Engineer: The target is peptide methionine sulfoxide reductase MsrA: MEKTEIATFGGGCFWCIEAIVQRLKGVERVVSGYTGGKTKNPTYKEVCNGDTDHAEVIQVTFNTLFLSYAELLGVFMTNHNPTTLNYQGADYGTQYRSVIFYHNEEQKLLAQEVIEQLNPVFENKIVTKLAPLDIFYPAEDYHQDYYNKNTNQGYCEVVISPKIAKLKEKYADKLKENT

The starting design is a 94-residue minibinder: RPLTPEERALEAAADRMAERVTELVRELLEEAGRPGLIERTLSLIDRPTIRLYAQFSRDAVEISGDNSPAKQEEVQRHFYRIAAVNFIREARRQ

Structure prediction before any mutation:
């Protein structure tokens, strides 16, 4: 029987991590959105105002025959900076925090192990939050698949494209064809 | 077709990763009193996944800002454990 799993996490702008993760073999769906705050049905503008406590996240549906949760977390933890509290690069605000929202106890335990093993590597400066998933709110349609639709946009060109180029060099046998 | 120097370095790191992860899987399962799970766990270890963990260690070194050989070896050891724990958990799910 095929088995799919769902994971939720964020670190910086969700356009960036969406672009990276959607390219992985086994990833069937990536939805950018908001979670972890108290405002119901938030808009992007509300989240950007910084008073909803929501994080920008992606929710990933993936086939566990091709990609494990641990591998997905490895990509996540090595493709953003997990040591910067409430910012990522030039993106400042609690919405950009490094955070993993676990869906079940097994995900919690594995994410704890990953963070514990990586912490000494980063001089014990990992600030990634680990929290249970509550309600996930999909972001507005124009945010979905943003990088692929907007590769010439300034942020995409300057920030995201260099990361995609490195991903293609380093992870070739784990990426979808025609990525 | 010959590999580039960078590709050769990754393959060498993957060779070490495969060897160390195999050793660690055996050790962890023996210590846990579950030696019967060893063969099944080892059968799940595949080269593309091992290469992925080797690349993770190289990326983590880059992020840390310390690219010394000692740092690289330290970082690899942490990924040996992450990989071993993951393969063991996958074997238990079966």
């Amino acid at each position: 029987m095929e088995k799919t799993e769902i994971a939720t996490f964020g670190g910086g702008c969700f356009w960036c991590i969406e672009a990276i993760v959607q390219r992985l073999k086994g990833v069937e769906r990536v939805v950018s959105g908001y979670t972890g705050g108290k405002t119901k049905n938030p808009t992007y503008k509300e989240v950007c105002n910084g008073d909803t406590d929501h994080a920008e996240v992606i929710q990933v549906t993936f086939n566990t025959l091709f990609l494990s949760y641990a591998e997905l977390l490895g990509v996540f933890m090595t493709n953003h900076n997990p040591t910067t509290l409430n910012y990522q690069g030039a993106d400042y605000g609690t919405q950009y925090r490094s955070v993993i929202f676990y869906h079940n106890e097994e995900q919690k335990l594995l994410a704890q192990e990953v963070i514990e093993q990586l912490n000494p590597v980063f001089e014990n400066k990992i600030v990634t939050k680990l929290a249970p998933l509550d309600i996930f709110y999909p972001a507005e349609d124009y945010h979905q698949d943003y990088y692929n639709k907007n590769t010439n946009q300034g942020y995409c060109e300057v920030v995201i494209s260099p990361k995609i180029a490195k991903l293609k060099e380093k992870y070739a046998d784990k990426l979808k064809e025609n990525t | 077709r010959p590999l580039t120097p960078e590709e050769r370095a990754l393959e060498a790191a993957a060779d070490r990763m495969a060897e160390r992860v195999t050793e660690l899987v055996r050790e962890l399962l023996e210590e846990a009193g579950r030696p019967g799970l060893i063969e099944r766990t080892l059968s799940l270890i595949d080269r593309p996944t091992i290469r992925l963990y080797a690349q993770f260690s190289r990326d983590a070194v880059e992020i840390s800002g310390d690219n010394s050989p000692a740092k690289q070896e330290e970082v690899q050891r942490h990924f040996y454990r992450i990989a071993a724990v993951n393969f063991i958990r996958e074997a238990r799910r079966q």

Where do they meet?

Analyst: Every structure and binding outcome here is computed, not measured. The binder's third helix lays Leu52 and Phe56 against a patch formed by target Glu71, Gly74, Val75 and Tyr171, while its Asp59 and Glu62 pair with target Lys170. Its fourth helix runs along the target from Leu110 to Val121.

Engineer: Would the binder mutant Phe56Ile outcompete the starting design?

Analyst: No, it is predicted to lose. Isoleucine keeps target Gly74, Val75 and Tyr171 but trades Glu71 for Thr78, and the fourth helix loses contacts with target Leu118 and Val121. Being hydrophobic is apparently not enough here.

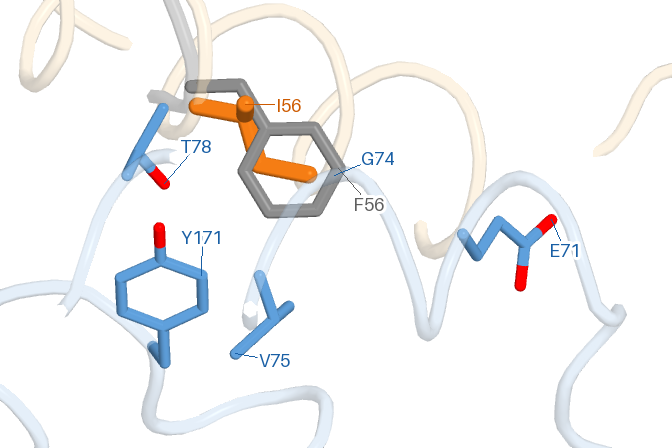
Phe56Ile, with the old side chain gray, the new one orange, and target Glu71, Gly74, Val75, Thr78 and Tyr171 blue. Throughout, dashed lines are the polar contacts of just the one model drawn; the text follows the consensus of the predictions, so the two can differ.

Engineer: Is Tyr53Lys with Arg89Gln worth pursuing?

Analyst: No, predicted binding is far worse. Tyr53, in the third helix, rests on target Glu71, and Arg89, in the fourth, on target Leu110. The mutant cannot be placed reliably on the target, and neither swap can be blamed alone.

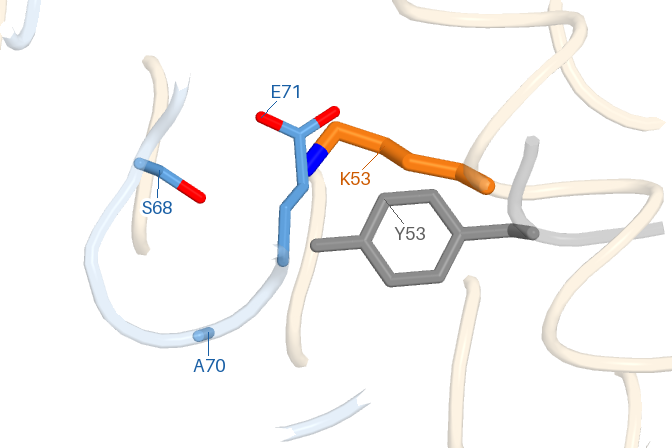
Tyr53Lys beside target Ser68, Ala70 and Glu71.

Engineer: If Ile82Val were adopted, would it be worth keeping?

Analyst: No, modelled binding declines. From the fourth helix, isoleucine touches target Val114, Gln117 and Leu118. Valine, one carbon smaller, keeps only Gln117 and probably falls short of the hydrophobic pair.

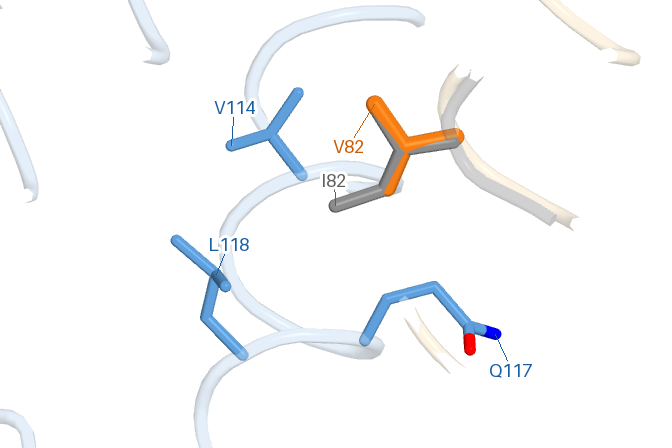
Ile82Val with target Val114, Gln117 and Leu118.

Engineer: What is your verdict on Thr49Trp: help, hindrance or neither?

Analyst: Neither, by prediction. Threonine, in the third helix, touches target Glu71, and tryptophan adds Phe66, Leu67 and Lys174. Binder Tyr53 gains a hydrogen bond, but binder Ile63 and Lys71 lose contacts, perhaps offsetting the gains. Thr49 stays.

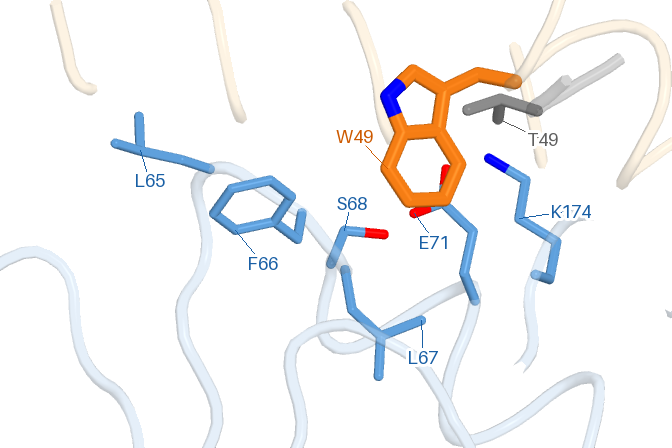
Thr49Trp with target Phe66, Leu67, Glu71 and Lys174.

Engineer: True or false: with Tyr53Gln and Ile82Leu, the binder no longer matches the best design so far.

Analyst: True, it is expected to bind less well. Glutamine only grazes target Glu71, where tyrosine rests against it. Leucine keeps target Val114 but loses Gln117 and Leu118. Either swap could be responsible.

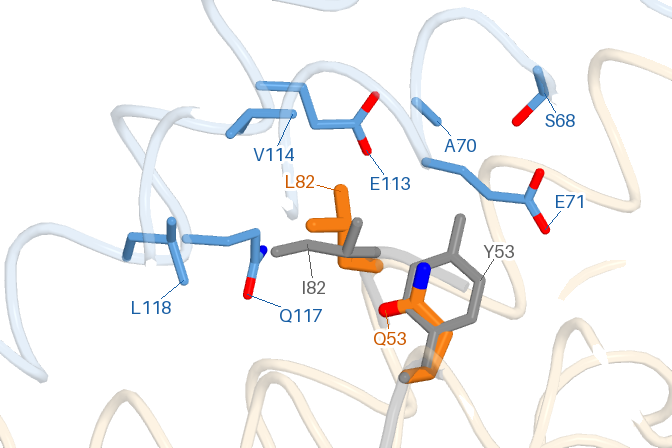
Tyr53Gln and Ile82Leu with target Glu71, Val114, Gln117 and Leu118.

Engineer: Does Phe56Asn with Asp59Leu gain or lose affinity?

Analyst: It loses a great deal of predicted affinity. The third helix gives up both the ring lying on target Val75 and the carboxylate that bonds to target Lys170 and Tyr171. No dependable bound arrangement emerges, so the new contacts are unknown.

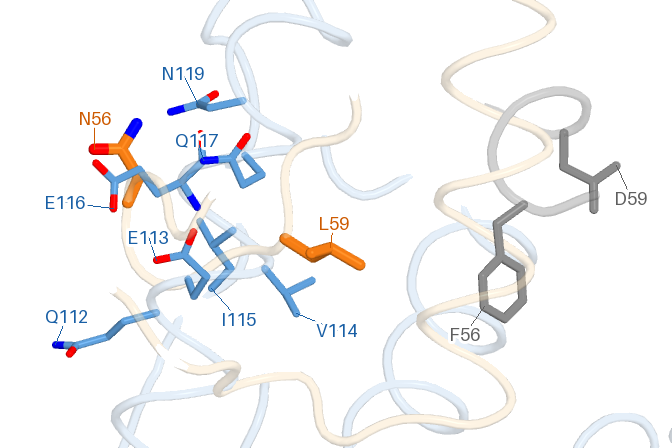
Phe56Asn and Asp59Leu, laid onto the earlier design's pose, with target Gln112 through Gln117 and Asn119.

Engineer: Would Phe56Gln outcompete the best design so far?

Analyst: Plausibly not; they are modelled as evenly matched. In place of the ring's packing, glutamine hydrogen-bonds to the backbone of target Gly74 and touches Thr78. Elsewhere, binder Arg89 gains a salt bridge while binder His78 loses its hydrogen bonds. A well-placed polar group may compensate for the ring, but Phe56 stays.

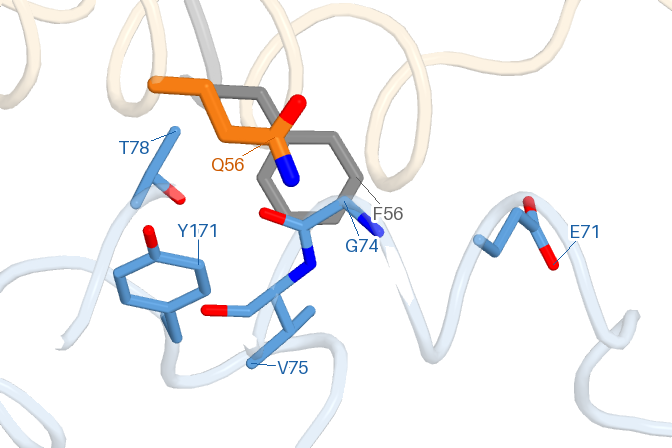
Phe56Gln with target Glu71, Gly74, Val75, Thr78 and Tyr171.

Engineer: Is His78Ala worth pursuing?

Analyst: Yes, it is predicted to bind far better and becomes the best design so far. Histidine, in the fourth helix, hydrogen-bonds to the side chain and backbone of target Gln117 and touches Pro120 and Val121. Alanine merely rests on Gln117. These lost contacts do not explain the gain; perhaps a small residue that favors helices lets this one settle more comfortably.

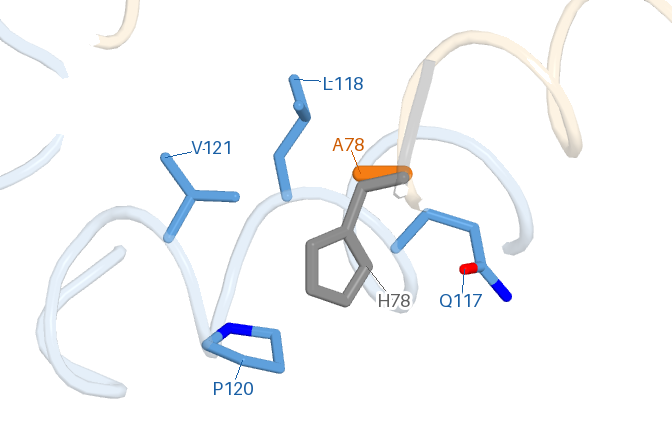
His78Ala with target Gln117, Leu118, Pro120 and Val121.

Engineer: If Asn86Asp were added, would it be worth keeping?

Analyst: Yes, computed binding improves, and it is carried forward. Both side chains, in the fourth helix, hydrogen-bond to target Ser68 and touch Ala70. Aspartate also brings a negative charge near target Glu71, normally a penalty, so the contacts leave the improvement unexplained.

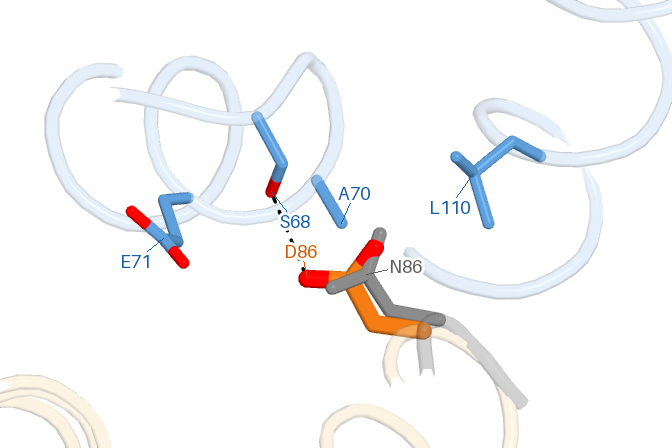
Asn86Asp with target Ser68, Ala70, Glu71 and Leu110.

Engineer: Is Leu52Phe a help, a hindrance or neither?

Analyst: Neither, really, in the prediction. Leucine already lies against target Glu71, Tyr171 and Lys174. Phenylalanine keeps those and adds Val75, so the site seems to accept extra bulk without rewarding it. Leu52 stays.

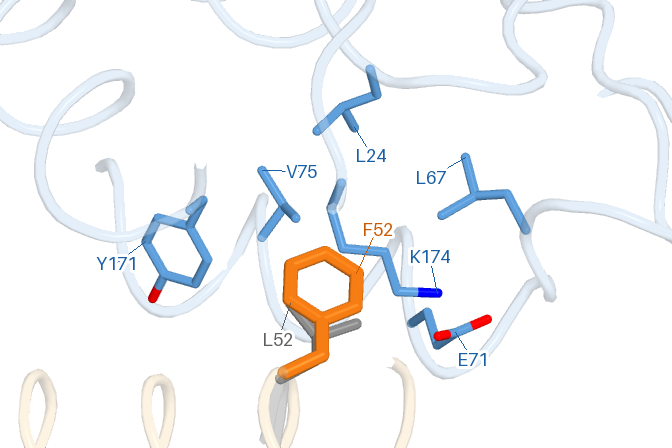
Leu52Phe with target Glu71, Val75, Tyr171 and Lys174.

Engineer: True or false: Tyr53Gly falls short of the best design so far.

Analyst: True, it is predicted to bind far less well. Tyrosine's contact with target Glu71 disappears, and glycine makes no lasting replacement. Glycine's flexibility may also loosen the third helix.

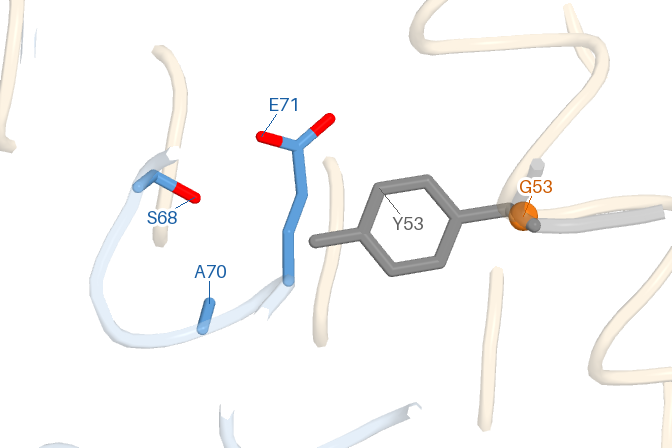
Tyr53Gly with target Ser68, Ala70 and Glu71.

Engineer: Explain whether Asp59Trp with Lys71Tyr gains or loses affinity.

Analyst: It loses predicted affinity. Tryptophan touches target Asn79, Lys166 and Lys170, but forfeits aspartate's salt bridge to Lys170 and hydrogen bond to Tyr171. In the fourth helix, tyrosine keeps lysine's bond to the backbone of target Val121 and adds packing there. The missing carboxylate is a plausible cause, though the swaps are not separated.

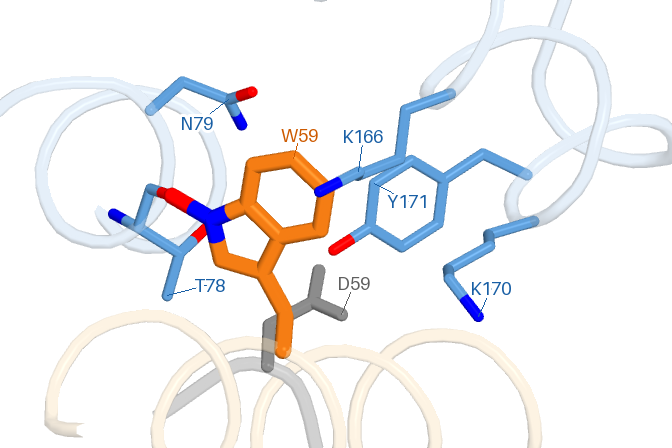
Asp59Trp with target Thr78, Asn79, Lys166, Lys170 and Tyr171.

Engineer: Would Phe56Tyr outcompete the best design so far?

Analyst: No, it is expected to lose by a wide margin. The ring still meets target Gly74, Val75 and Tyr171 but no longer rests on Glu71 or Thr78, and hydrogen bonds form to the target backbone at Glu71 and Val75. Since polar glutamine is tolerated, the difficulty may be fitting a hydroxyl on the end of a rigid ring.

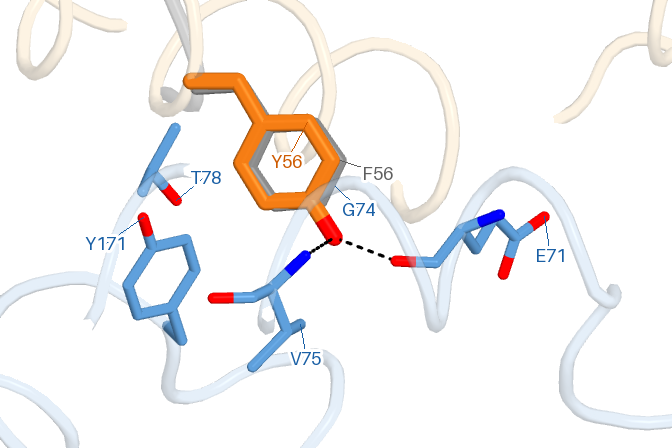
Phe56Tyr with target Glu71, Gly74, Val75, Thr78 and Tyr171.

Engineer: Is Val75Ala with Glu90Lys worth pursuing?

Analyst: Yes, modelled binding is better, and both fourth-helix swaps are kept. Alanine touches target Val121, as valine does. Binder Glu90 has no stable partner on the target, whereas lysine forms a salt bridge with target Glu71. That could ease repulsion near binder Asp86, but neither swap can take the credit alone.

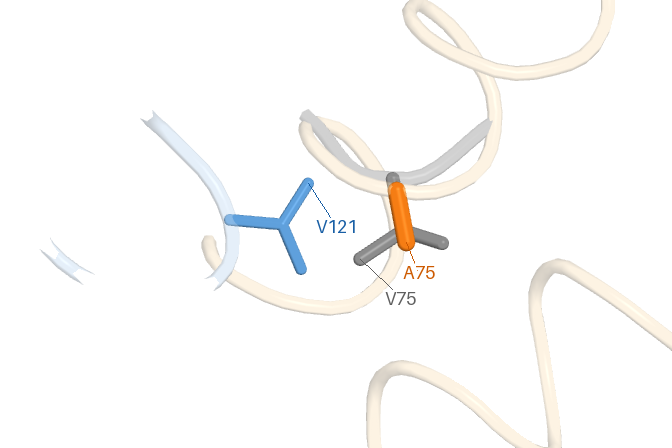
Val75Ala with target Val121.

Engineer: If Ala78Ser and Arg81Ser were adopted, would they be worth keeping?

Analyst: Not especially; predicted binding barely changes, and neither is kept. In the fourth helix, Ser78 retains alanine's contact with target Leu118 and trades packing against Gln117 for a hydrogen bond to its backbone. Binder Ser81 touches target Gln117 as arginine does, suggesting the long side chain is dispensable.

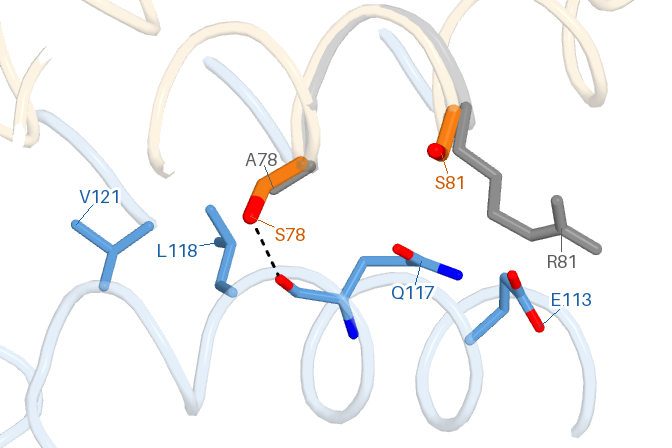
Ala78Ser and Arg81Ser with target Glu113, Gln117, Leu118 and Val121.

Engineer: Which design is best overall?

Analyst: The one carrying Val75Ala, His78Ala, Asn86Asp and Glu90Lys, predicted to bind far better than the start: RPLTPEERALEAAADRMAERVTELVRELLEEAGRPGLIERTLSLIDRPTIRLYAQFSRDAVEISGDNSPAKQEEAQRAFYRIAAVDFIRKARRQ

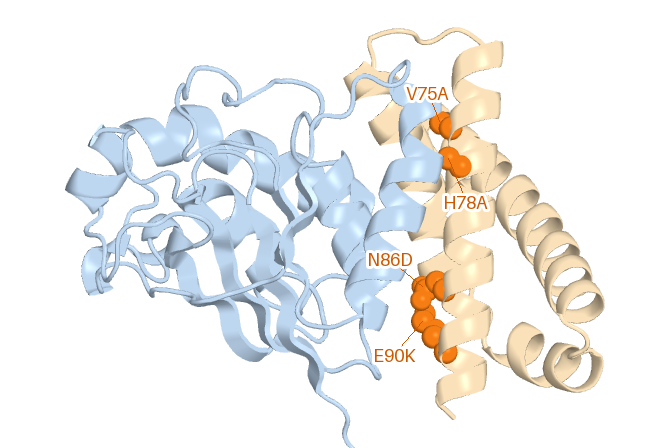
The final complex, with the target pale blue, the binder pale orange and side chains that differ from the start as orange spheres.

Engineer: What does this target want from a binder?

Analyst: On the binder's third helix, the predictions favor tyrosine at 53 against target Glu71, leucine or phenylalanine at 52, and phenylalanine or glutamine at 56 beside target Gly74. They probably also favor aspartate at 59, facing target Lys170 and Tyr171.

On the fourth helix, they favor a small residue at 78, isoleucine at 82 against target Val114 and Gln117, and aspartate at 86 beside target Ser68. Alanine at 75 and lysine at 90 are favored as a pair, with the lysine reaching target Glu71.

They argue against glycine at binder position 53, isoleucine or tyrosine at 56, histidine at 78 and valine at 82. Extra bulk at 49 or 52 brings no predicted gain, and added hydrogen bonds are no guarantee of a better fit.